# A nanobody against a cellobiose-specific IIB component

A tyrosine stands out at this site, sitting on a helix among acidic side chains and next to a strand. The target is the cellobiose-specific IIB component of a phosphotransferase system from Entomoplasmatales, and the binder is a nanobody. All structures and binding effects here come from computation, not measurement.

Target sequence: MKKILLCCSAGFSTSVLVEKMYNWFDDNDIDVRLEAVPLAQVKSIVTEWDMVLIAPQMAYAINEIKALTDKPVAAIPAAIYQNGSGKEVAELAMSLYK

Starting nanobody: QVQLQESGGGLVQPGGSLRLSCAASGRTFSKFGMGWFRQAPGKGREFVASINWDGSDTDYTDSVKGRFTISRDNAKNTMYLQMNNLKPEDTATYYCARAKFSRVDPDEEQYDHWGQGTQVTVSS

Structure prediction before any mutation:
Amino acid sequence: MKKILLCCSAGFSTSVLVEKMYNWFDDNDIDVRLEAVPLAQVKSIVTEWDMVLIAPQMAYAINEIKALTDKPVAAIPAAIYQNGSGKEVAELAMSLYK
Amino acid sequence: QVQLQESGGGLVQPGGSLRLSCAASGRTFSKFGMGWFRQAPGKGREFVASINWDGSDTDYTDSVKGRFTISRDNAKNTMYLQMNNLKPEDTATYYCARAKFSRVDPDEEQYDHWGQGTQVTVSS
């Protein structure tokens, strides 16, 4: 099971994106756990996760997050995030997973 | 486009019981936390209970502890609220909500999908 953490702003809803990502993973028979959390919670849980994707609004925090884990950390391009493209964000995640 | 639909509300005498249900659409029900909130006339909406994604953790407001039980059946895409020993103070419109995250949370702002509400009336 792949565990993917999404770092988002507290005032920004990501549940639609996460739902679309789950649907794409389900369509492709990929077993995943996704959690969307604000930056304040990342430090306390990041060691349990296989990668961190960062919403564009939180891209300023990428180096802070990379210091917390040896796992892949990447910012989601604004274009695919704003379009709410569950497929493209899920494909980004898979491209990072080794 | 998750849709949430409450059912099971009604009129009941003090000391009685009701079981509320929340049916969710879509394939992702088992991935998110869920909650029950209520709103009495002239008051703000208040937290009642929450449950995490797999049902292993629950949280309750103090006034319902020991009387209400939140549960979920992920195979049926349904969340429940068993309400026992009902009091006039429990009279409200009850709303189910889906959390942004998989964990329990009493904060209304952590929920971004809401049902239409079901009325519970406890008449003395």
């Amino acid at each position: 099971m792949k565990k993917i953490l999404l770092c988002c702003s507290a005032g920004f809803s990501t549940s639609v994106l996460v739902e679309k990502m789950y649907n794409w993973f389900d369509d492709n028979d990929i077993d995943v756990r996704l959690e969307a959390v604000p930056l304040a919670q990342v430090k306390s849980i990041v060691t349990e996760w296989d990668m961190v994707l960062i919403a564009p609004q939180m891209a300023y925090a990428i180096n802070e997050i990379k210091a917390l884990t040896d796992k892949p950390v990447a910012a989601i391009p604004a274009a695919i995030y704003q379009n709410g493209s569950g497929k493209e964000v899920a494909e980004l995640a898979m491209s990072l997973y080794k | 486009q998750v849709q949430l639909q409450e059912s099971g509300g009604g009129l009941v005498q003090p000391g009685g019981s009701l079981r509320l249900s929340c049916a969710a659409s879509g394939r992702t029900f088992s991935k998110f936390g869920m909650g029950w909130f209520r709103q009495a006339p002239g008051k703000g909406r208040e937290f009642v209970a929450s449950i995490n994604w797999d049902g292993s953790d629950t949280d309750y407001t103090d006034s319902v502890k020991g009387r209400f039980t939140i549960s979920r059946d992920n195979a049926k895409n349904t969340m429940y609220l068993q309400m026992n020993n009902l009091k006039p103070e429990d009279t409200a419109t009850y709303y189910c909500a889906r959390a942004k995250f998989s964990r329990v949370d009493p904060d209304e702002e952590q929920y971004d999908h809401w049902g239409q509400g079901t009325q519970v009336t406890v008449s003395s």

Residues are numbered sequentially along each chain, not by an antibody scheme. Every substitution is in the binder, whose binding loops are CDR1, CDR2 and CDR3. Each mutant is made from the best design so far and compared with it.

## The strand and the acidic end of the helix

Q: Predicted weaker or stronger: the binder with p.Lys31Met and p.Trp53Tyr?

A: Weaker, with no reliable pose. Lys31 in CDR1 lies against the target's Tyr22 and makes a backbone hydrogen bond with its Arg33, despite their like charges. Trp53 in CDR2 also rests on that arginine. Losing the lysine's charge or shrinking the aromatic ring could be responsible.

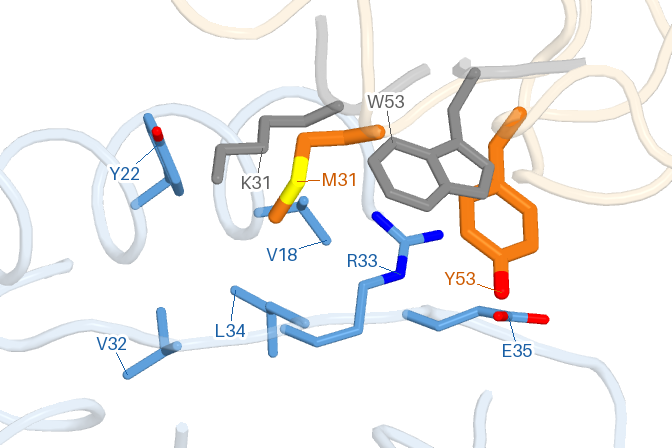
Substitutions p.Lys31Met and p.Trp53Tyr near target Tyr22 and Arg33, with old side chains gray, new ones orange and target residues blue. Throughout, dashed lines are the polar contacts of just the one model drawn; a bond that most other predictions lack is treated as absent in the text.

Q: Characterise the predicted effect of p.Lys100Ser with p.Ser102Leu.

A: Unfavourable: modelled binding suffers, and the pose becomes uncertain. In CDR3, Lys100 hydrogen-bonds to the backbone of target Ala10, and Ser102 to target Glu35. Serine may be too short for the first role, while leucine has no hydroxyl for the second.

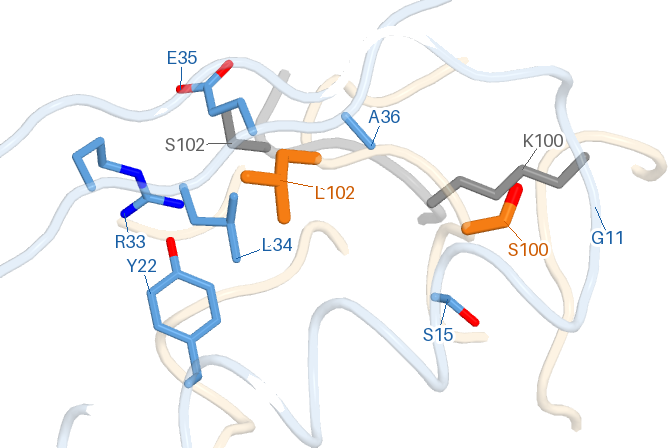
Substitutions p.Ser102Leu and p.Lys100Ser near target Ser15, Arg33 and Glu35.

Q: Gain, loss or no change in predicted binding from p.Arg27His with p.Ser30Asp?

A: Loss, and no dependable pose emerges. Arg27 in CDR1 hydrogen-bonds to target Asn23 and forms salt bridges with target Asp26 and Asp27, whereas Ser30 only grazes target Arg33. Histidine, shorter and mostly neutral, probably suits these acids less well, though the added aspartate may contribute.

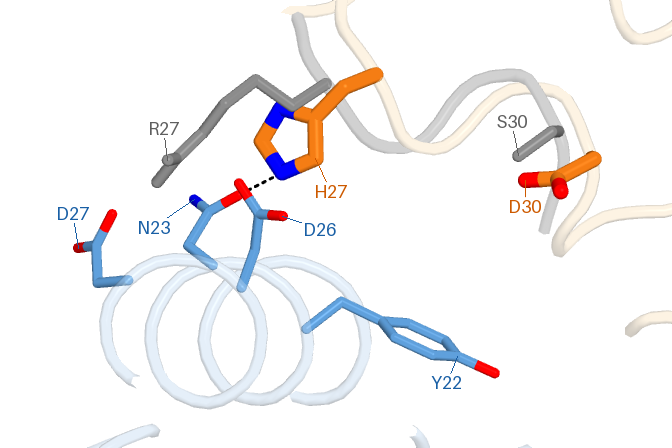
Substitutions p.Arg27His and p.Ser30Asp, with target Asn23, Asp26 and Asp27.

Q: Sort p.Ser30Trp with p.Phe101Tyr by prediction: stronger binder, weaker binder or no change.

A: Much weaker binder, which the model cannot place with confidence. Phe101 in CDR3 nestles against target Ala36, Val37 and Pro38, a nonpolar patch where a hydroxyl may be unwelcome. A bulky tryptophan at marginal position 30 could also crowd the interface.

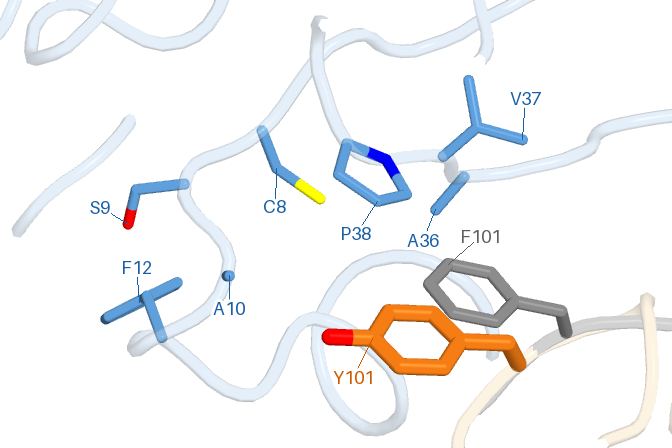
Substitution p.Phe101Tyr near target Ala36, Val37 and Pro38.

Q: Can I make p.Arg27Gln with p.Ser102Gln and expect to keep binding?

A: No, predicted binding drops sharply, leaving no trustworthy pose. Glutamine can hydrogen-bond, but it cannot replace Arg27's salt bridges to target Asp26 and Asp27. It may also be too long to copy Ser102's close approach to target Glu35.

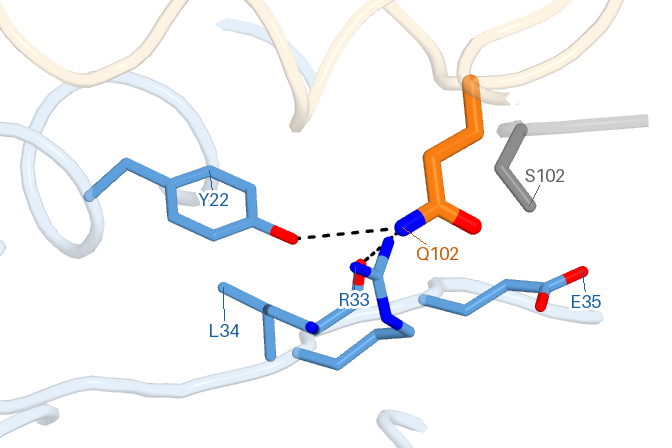
Substitution p.Ser102Gln near target Arg33 and Glu35.

## The helix face and its neighbours

Q: Is the mutant with p.Thr28Gln and p.Lys100Leu predicted to bind more tightly than the best design so far?

A: Yes, more tightly, and both substitutions are carried forward. Thr28 in CDR1 hydrogen-bonds to target Glu19, whereas the longer Gln28 lies on target Tyr22 and hydrogen-bonds to Asn23 and Asp26. Leu100 trades the lysine's bond to target Ala10 for packing against Ser15.

Nearby, binder Lys31 gains a salt bridge to target Asp31 and a hydrogen bond to the Val32 backbone. Binder Arg27 leaves target Asn23 and swaps its Asp26 salt bridge for packing. Either substitution could drive the improvement.

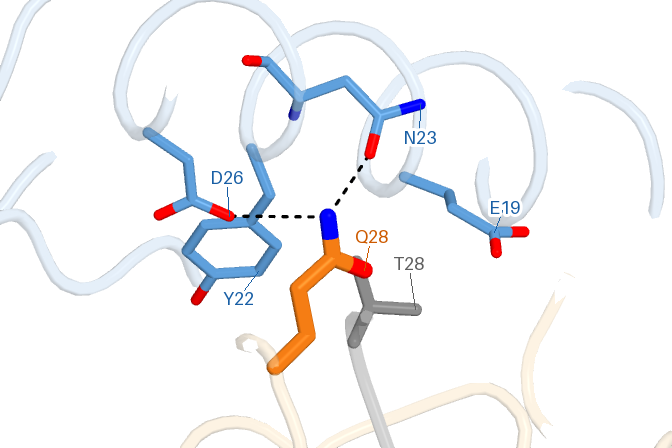
Substitution p.Thr28Gln near target Glu19, Tyr22, Asn23 and Asp26.

Q: Predicted weaker or stronger: the binder with p.Arg98Lys and p.Arg103Ser?

A: Weaker. In CDR3, Arg98 forms a salt bridge with target Glu19, and Arg103 with target Glu35. Neither replacement holds a steady contact, although binder Ser102 gains a hydrogen bond to target Arg33. Lysine keeps the charge, so arginine's reach and shape may matter at position 98.

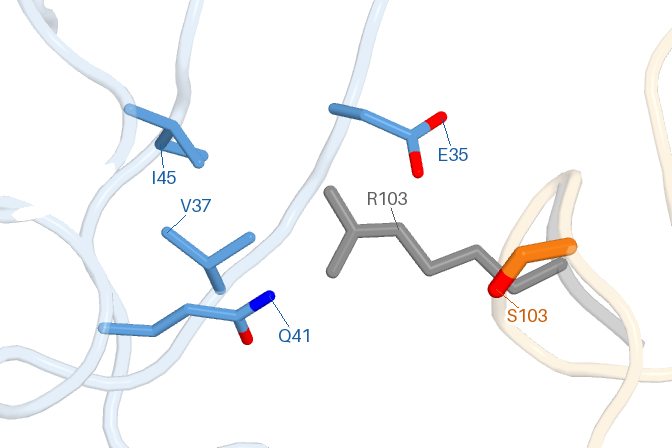
Substitution p.Arg103Ser near target Glu35, Val37 and Gln41.

Q: Characterise the predicted effect of p.Gln28Thr with p.Lys31His.

A: Strongly unfavourable: computed binding falls, and no convincing pose remains. Gln28 and Lys31 both lie on target Tyr22 while reaching polar partners, including Asp26 and Asp31 respectively. The shorter replacements probably struggle to do both jobs.

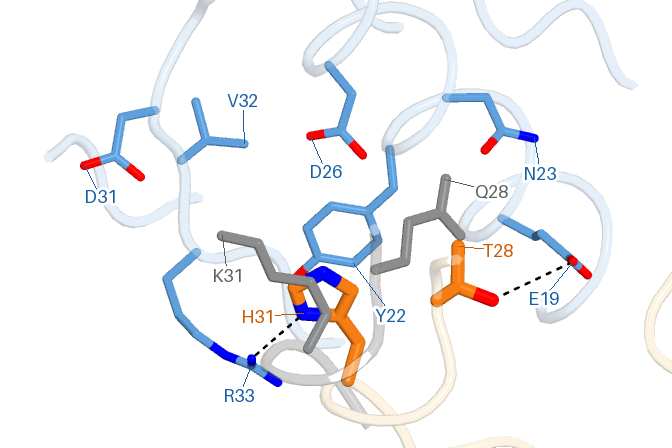
Substitutions p.Lys31His and p.Gln28Thr near target Tyr22, Asn23, Asp26 and Asp31.

Q: Gain, loss or no change in predicted binding from p.Phe101Ser with p.Arg103Gly?

A: Loss. Phe101 now covers target Ser15 and Ala36, and Arg103 pairs with target Glu35, but neither small replacement keeps a steady contact. Binder Arg27 switches from target Asp27 to Asp29, and binder His113 gains a hydrogen bond to target Glu19, apparently too little to compensate.

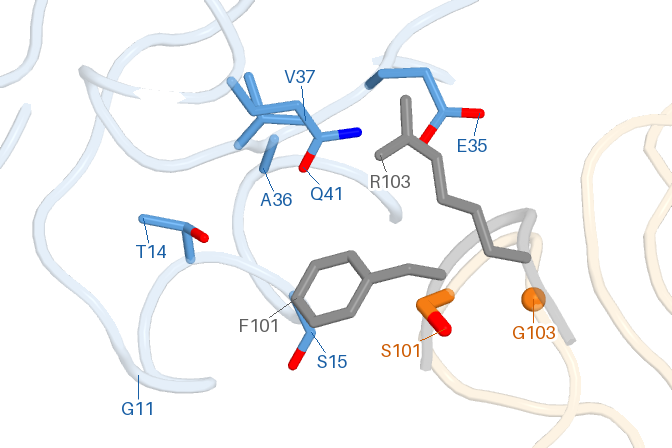
Substitutions p.Phe101Ser and p.Arg103Gly near target Ser15, Glu35 and Ala36.

Q: Sort p.Asp112Asn by prediction: stronger binder, weaker binder or no change.

A: Stronger binder, and it becomes the best design so far. Asp112 in CDR3 sits close to target Glu19, negative beside negative. The similarly sized but neutral Asn112 only brushes target Phe12 and Glu19, while binder His113 gains a hydrogen bond to that glutamate. Relief of repulsion is the likely explanation.

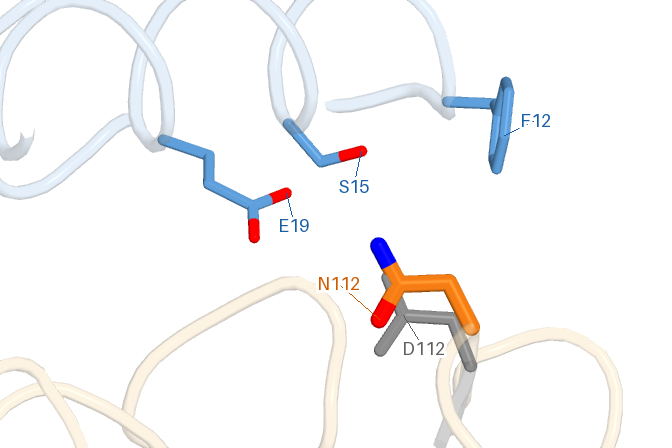
Substitution p.Asp112Asn near target Phe12, Ser15 and Glu19.

Q: Can I make p.Phe32Tyr with p.Ala99Gly and expect to keep binding?

A: Yes, predicted binding improves, and both are kept. Either ring at CDR1 position 32 rests on target Tyr22, and neither residue at CDR3 position 99 touches the target steadily. Binder Arg103 even loses its bonds to target Glu35 and Ala36, as does binder His113 to target Glu19. The contacts do not explain this gain.

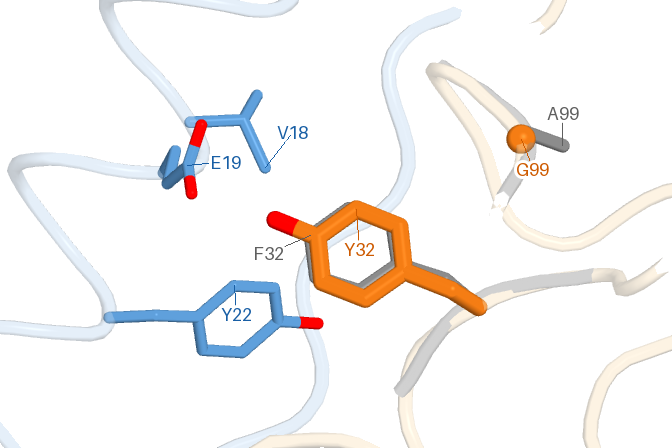
Substitutions p.Phe32Tyr and p.Ala99Gly near target Val18, Glu19 and Tyr22.

## CDR1 and CDR3 along the helix

Q: Is the p.Arg27Leu mutant predicted to bind more tightly than the best design so far?

A: No, far less tightly. Arg27 lies against target Asp26, hydrogen-bonds to its backbone and forms a salt bridge with target Asp29. Leucine makes no lasting contact, and binder Gln28 loses its bond to target Asn23. This lone substitution suggests that the acidic patch needs a long, positive partner, consistent with the histidine and glutamine mutants.

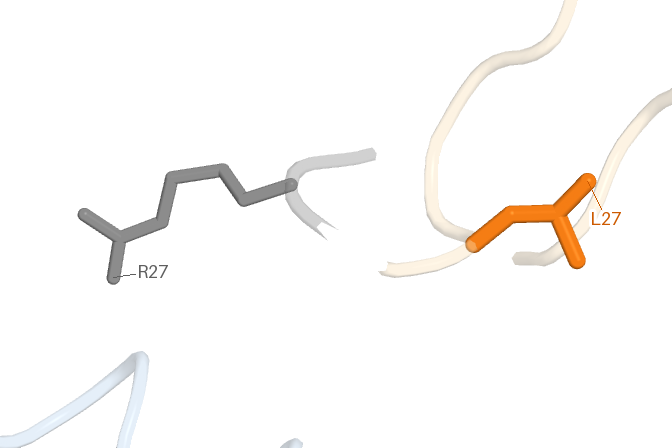
Substitution p.Arg27Leu, with the old binder laid onto the new pose and no target residue close enough to draw.

Q: Predicted weaker or stronger: the binder with p.Ser30Thr?

A: Neither: it comes out about the same and is not kept. Ser30 scarcely meets target Arg33, while Thr30 makes a backbone hydrogen bond with it. An extra bond at this marginal position seems to add little.

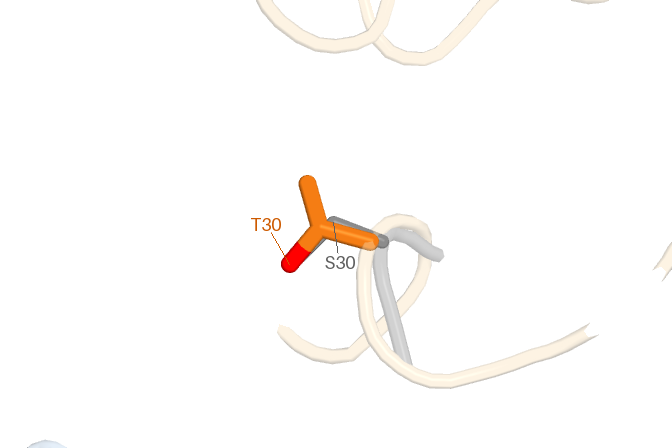
Substitution p.Ser30Thr, with no target residue close enough to draw.

Q: Characterise the predicted effect of p.Arg98Leu with p.Leu100Phe.

A: Strongly unfavourable: modelled binding suffers, and the pose is unreliable. Leucine cannot reproduce Arg98's salt bridge to target Glu19. Leu100 fits against target Phe12 and Ser15, where a rigid ring may be too large. Their separate effects are unknown.

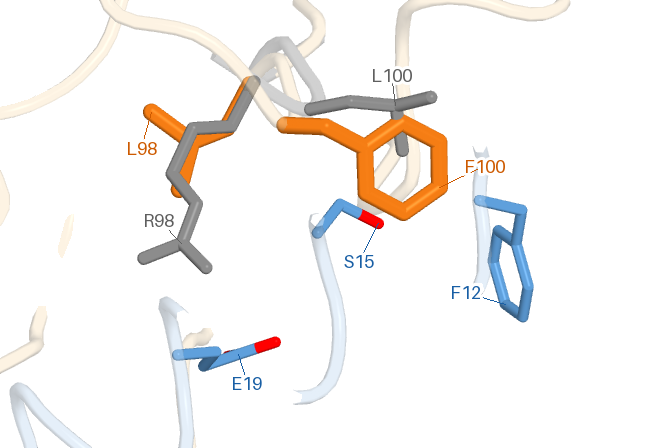
Substitutions p.Leu100Phe and p.Arg98Leu, laid onto the earlier design's pose, near target Phe12, Ser15 and Glu19.

Q: Gain, loss or no change in predicted binding from p.Gln28Ile with p.Tyr32Ser?

A: A large loss, with no credible pose. Gln28 and Tyr32 both press on target Tyr22. Isoleucine lacks the amide that bonds to target Asn23 and Asp26, and serine removes a ring, so this part of the interface probably loses both hydrogen bonding and packing.

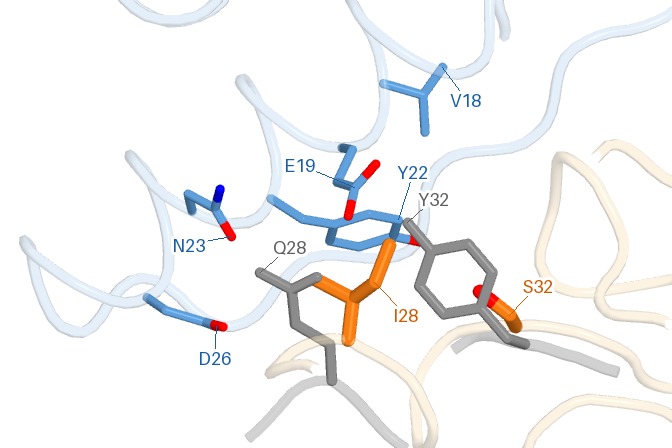
Substitutions p.Gln28Ile and p.Tyr32Ser near target Tyr22, Asn23 and Asp26.

Q: Sort p.Gln28Ile with p.Leu100Lys by prediction: stronger binder, weaker binder or no change.

A: Weaker binder. Ile28 packs against target Tyr22 and Asp26 but lacks glutamine's hydrogen bonds. Lys100 keeps leucine's contact with target Ser15 but not with Phe12. Binder Phe101 also leaves target Thr14, and a salt bridge gained between binder Arg27 and target Asp26 apparently fails to offset these losses.

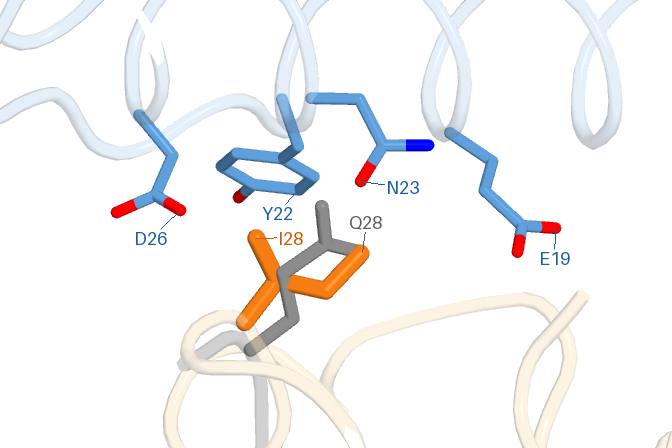
Substitution p.Gln28Ile near target Tyr22, Asn23 and Asp26.

Q: Can I make p.Gln28Tyr and expect to keep binding?

A: No, predicted binding drops. Tyr28 packs against target Tyr22, Asn23 and Asp26 and hydrogen-bonds to Asn23 and the helix backbone, but lacks glutamine's bond to Asp26. Binder Arg27 gains bonds to target Asn23 and Asp26, and binder Arg103 regains target Glu35. Such a rich set of contacts does not readily explain the loss, though glutamine's slimmer amide may fit better.

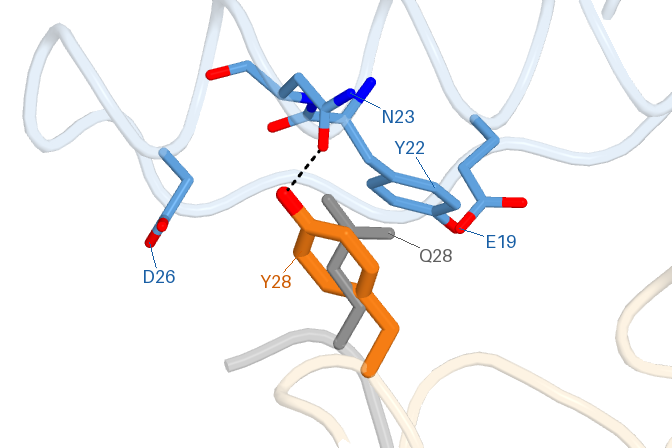
Substitution p.Gln28Tyr near target Tyr22, Asn23 and Asp26.

## The whole interface

The best design overall carries p.Thr28Gln, p.Phe32Tyr, p.Ala99Gly, p.Lys100Leu and p.Asp112Asn. It is predicted to bind far better than the start, with a confidently modelled interface.

Final nanobody: QVQLQESGGGLVQPGGSLRLSCAASGRQFSKYGMGWFRQAPGKGREFVASINWDGSDTDYTDSVKGRFTISRDNAKNTMYLQMNNLKPEDTATYYCARGLFSRVDPDEEQYNHWGQGTQVTVSS

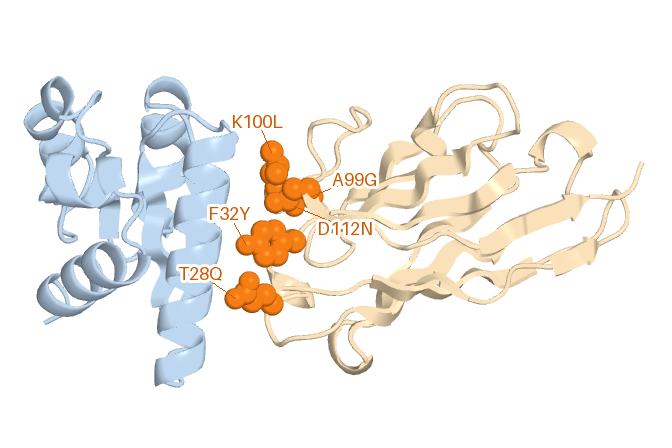
The final complex, with the target pale blue, the binder pale orange and side chains that differ from the start as orange spheres.

Around target Tyr22, the predictions favour packing from binder Gln28, Lys31 and Tyr32, with the glutamine's amide reaching target Asn23 and Asp26. They favour long, positive side chains facing the target's acids: Arg27 for Asp26 and Asp29, Lys31 for Asp31, and Arg98 for Glu19.

Elsewhere, the favoured design sets an aliphatic Leu100 on target Phe12 and Ser15, and an aromatic Phe101 on target Ala10, Thr14, Ser15 and Ala36. Binder Trp53 covers target Arg33, while the small, polar Ser102 bonds to target Arg33 and Glu35. Many of these preferences rest on paired substitutions and remain tentative.

The clearest things to avoid, according to the single-substitution predictions, are a negative charge at binder position 112 beside target Glu19, a hydrophobic residue in place of Arg27, and a bulky tyrosine in place of Gln28.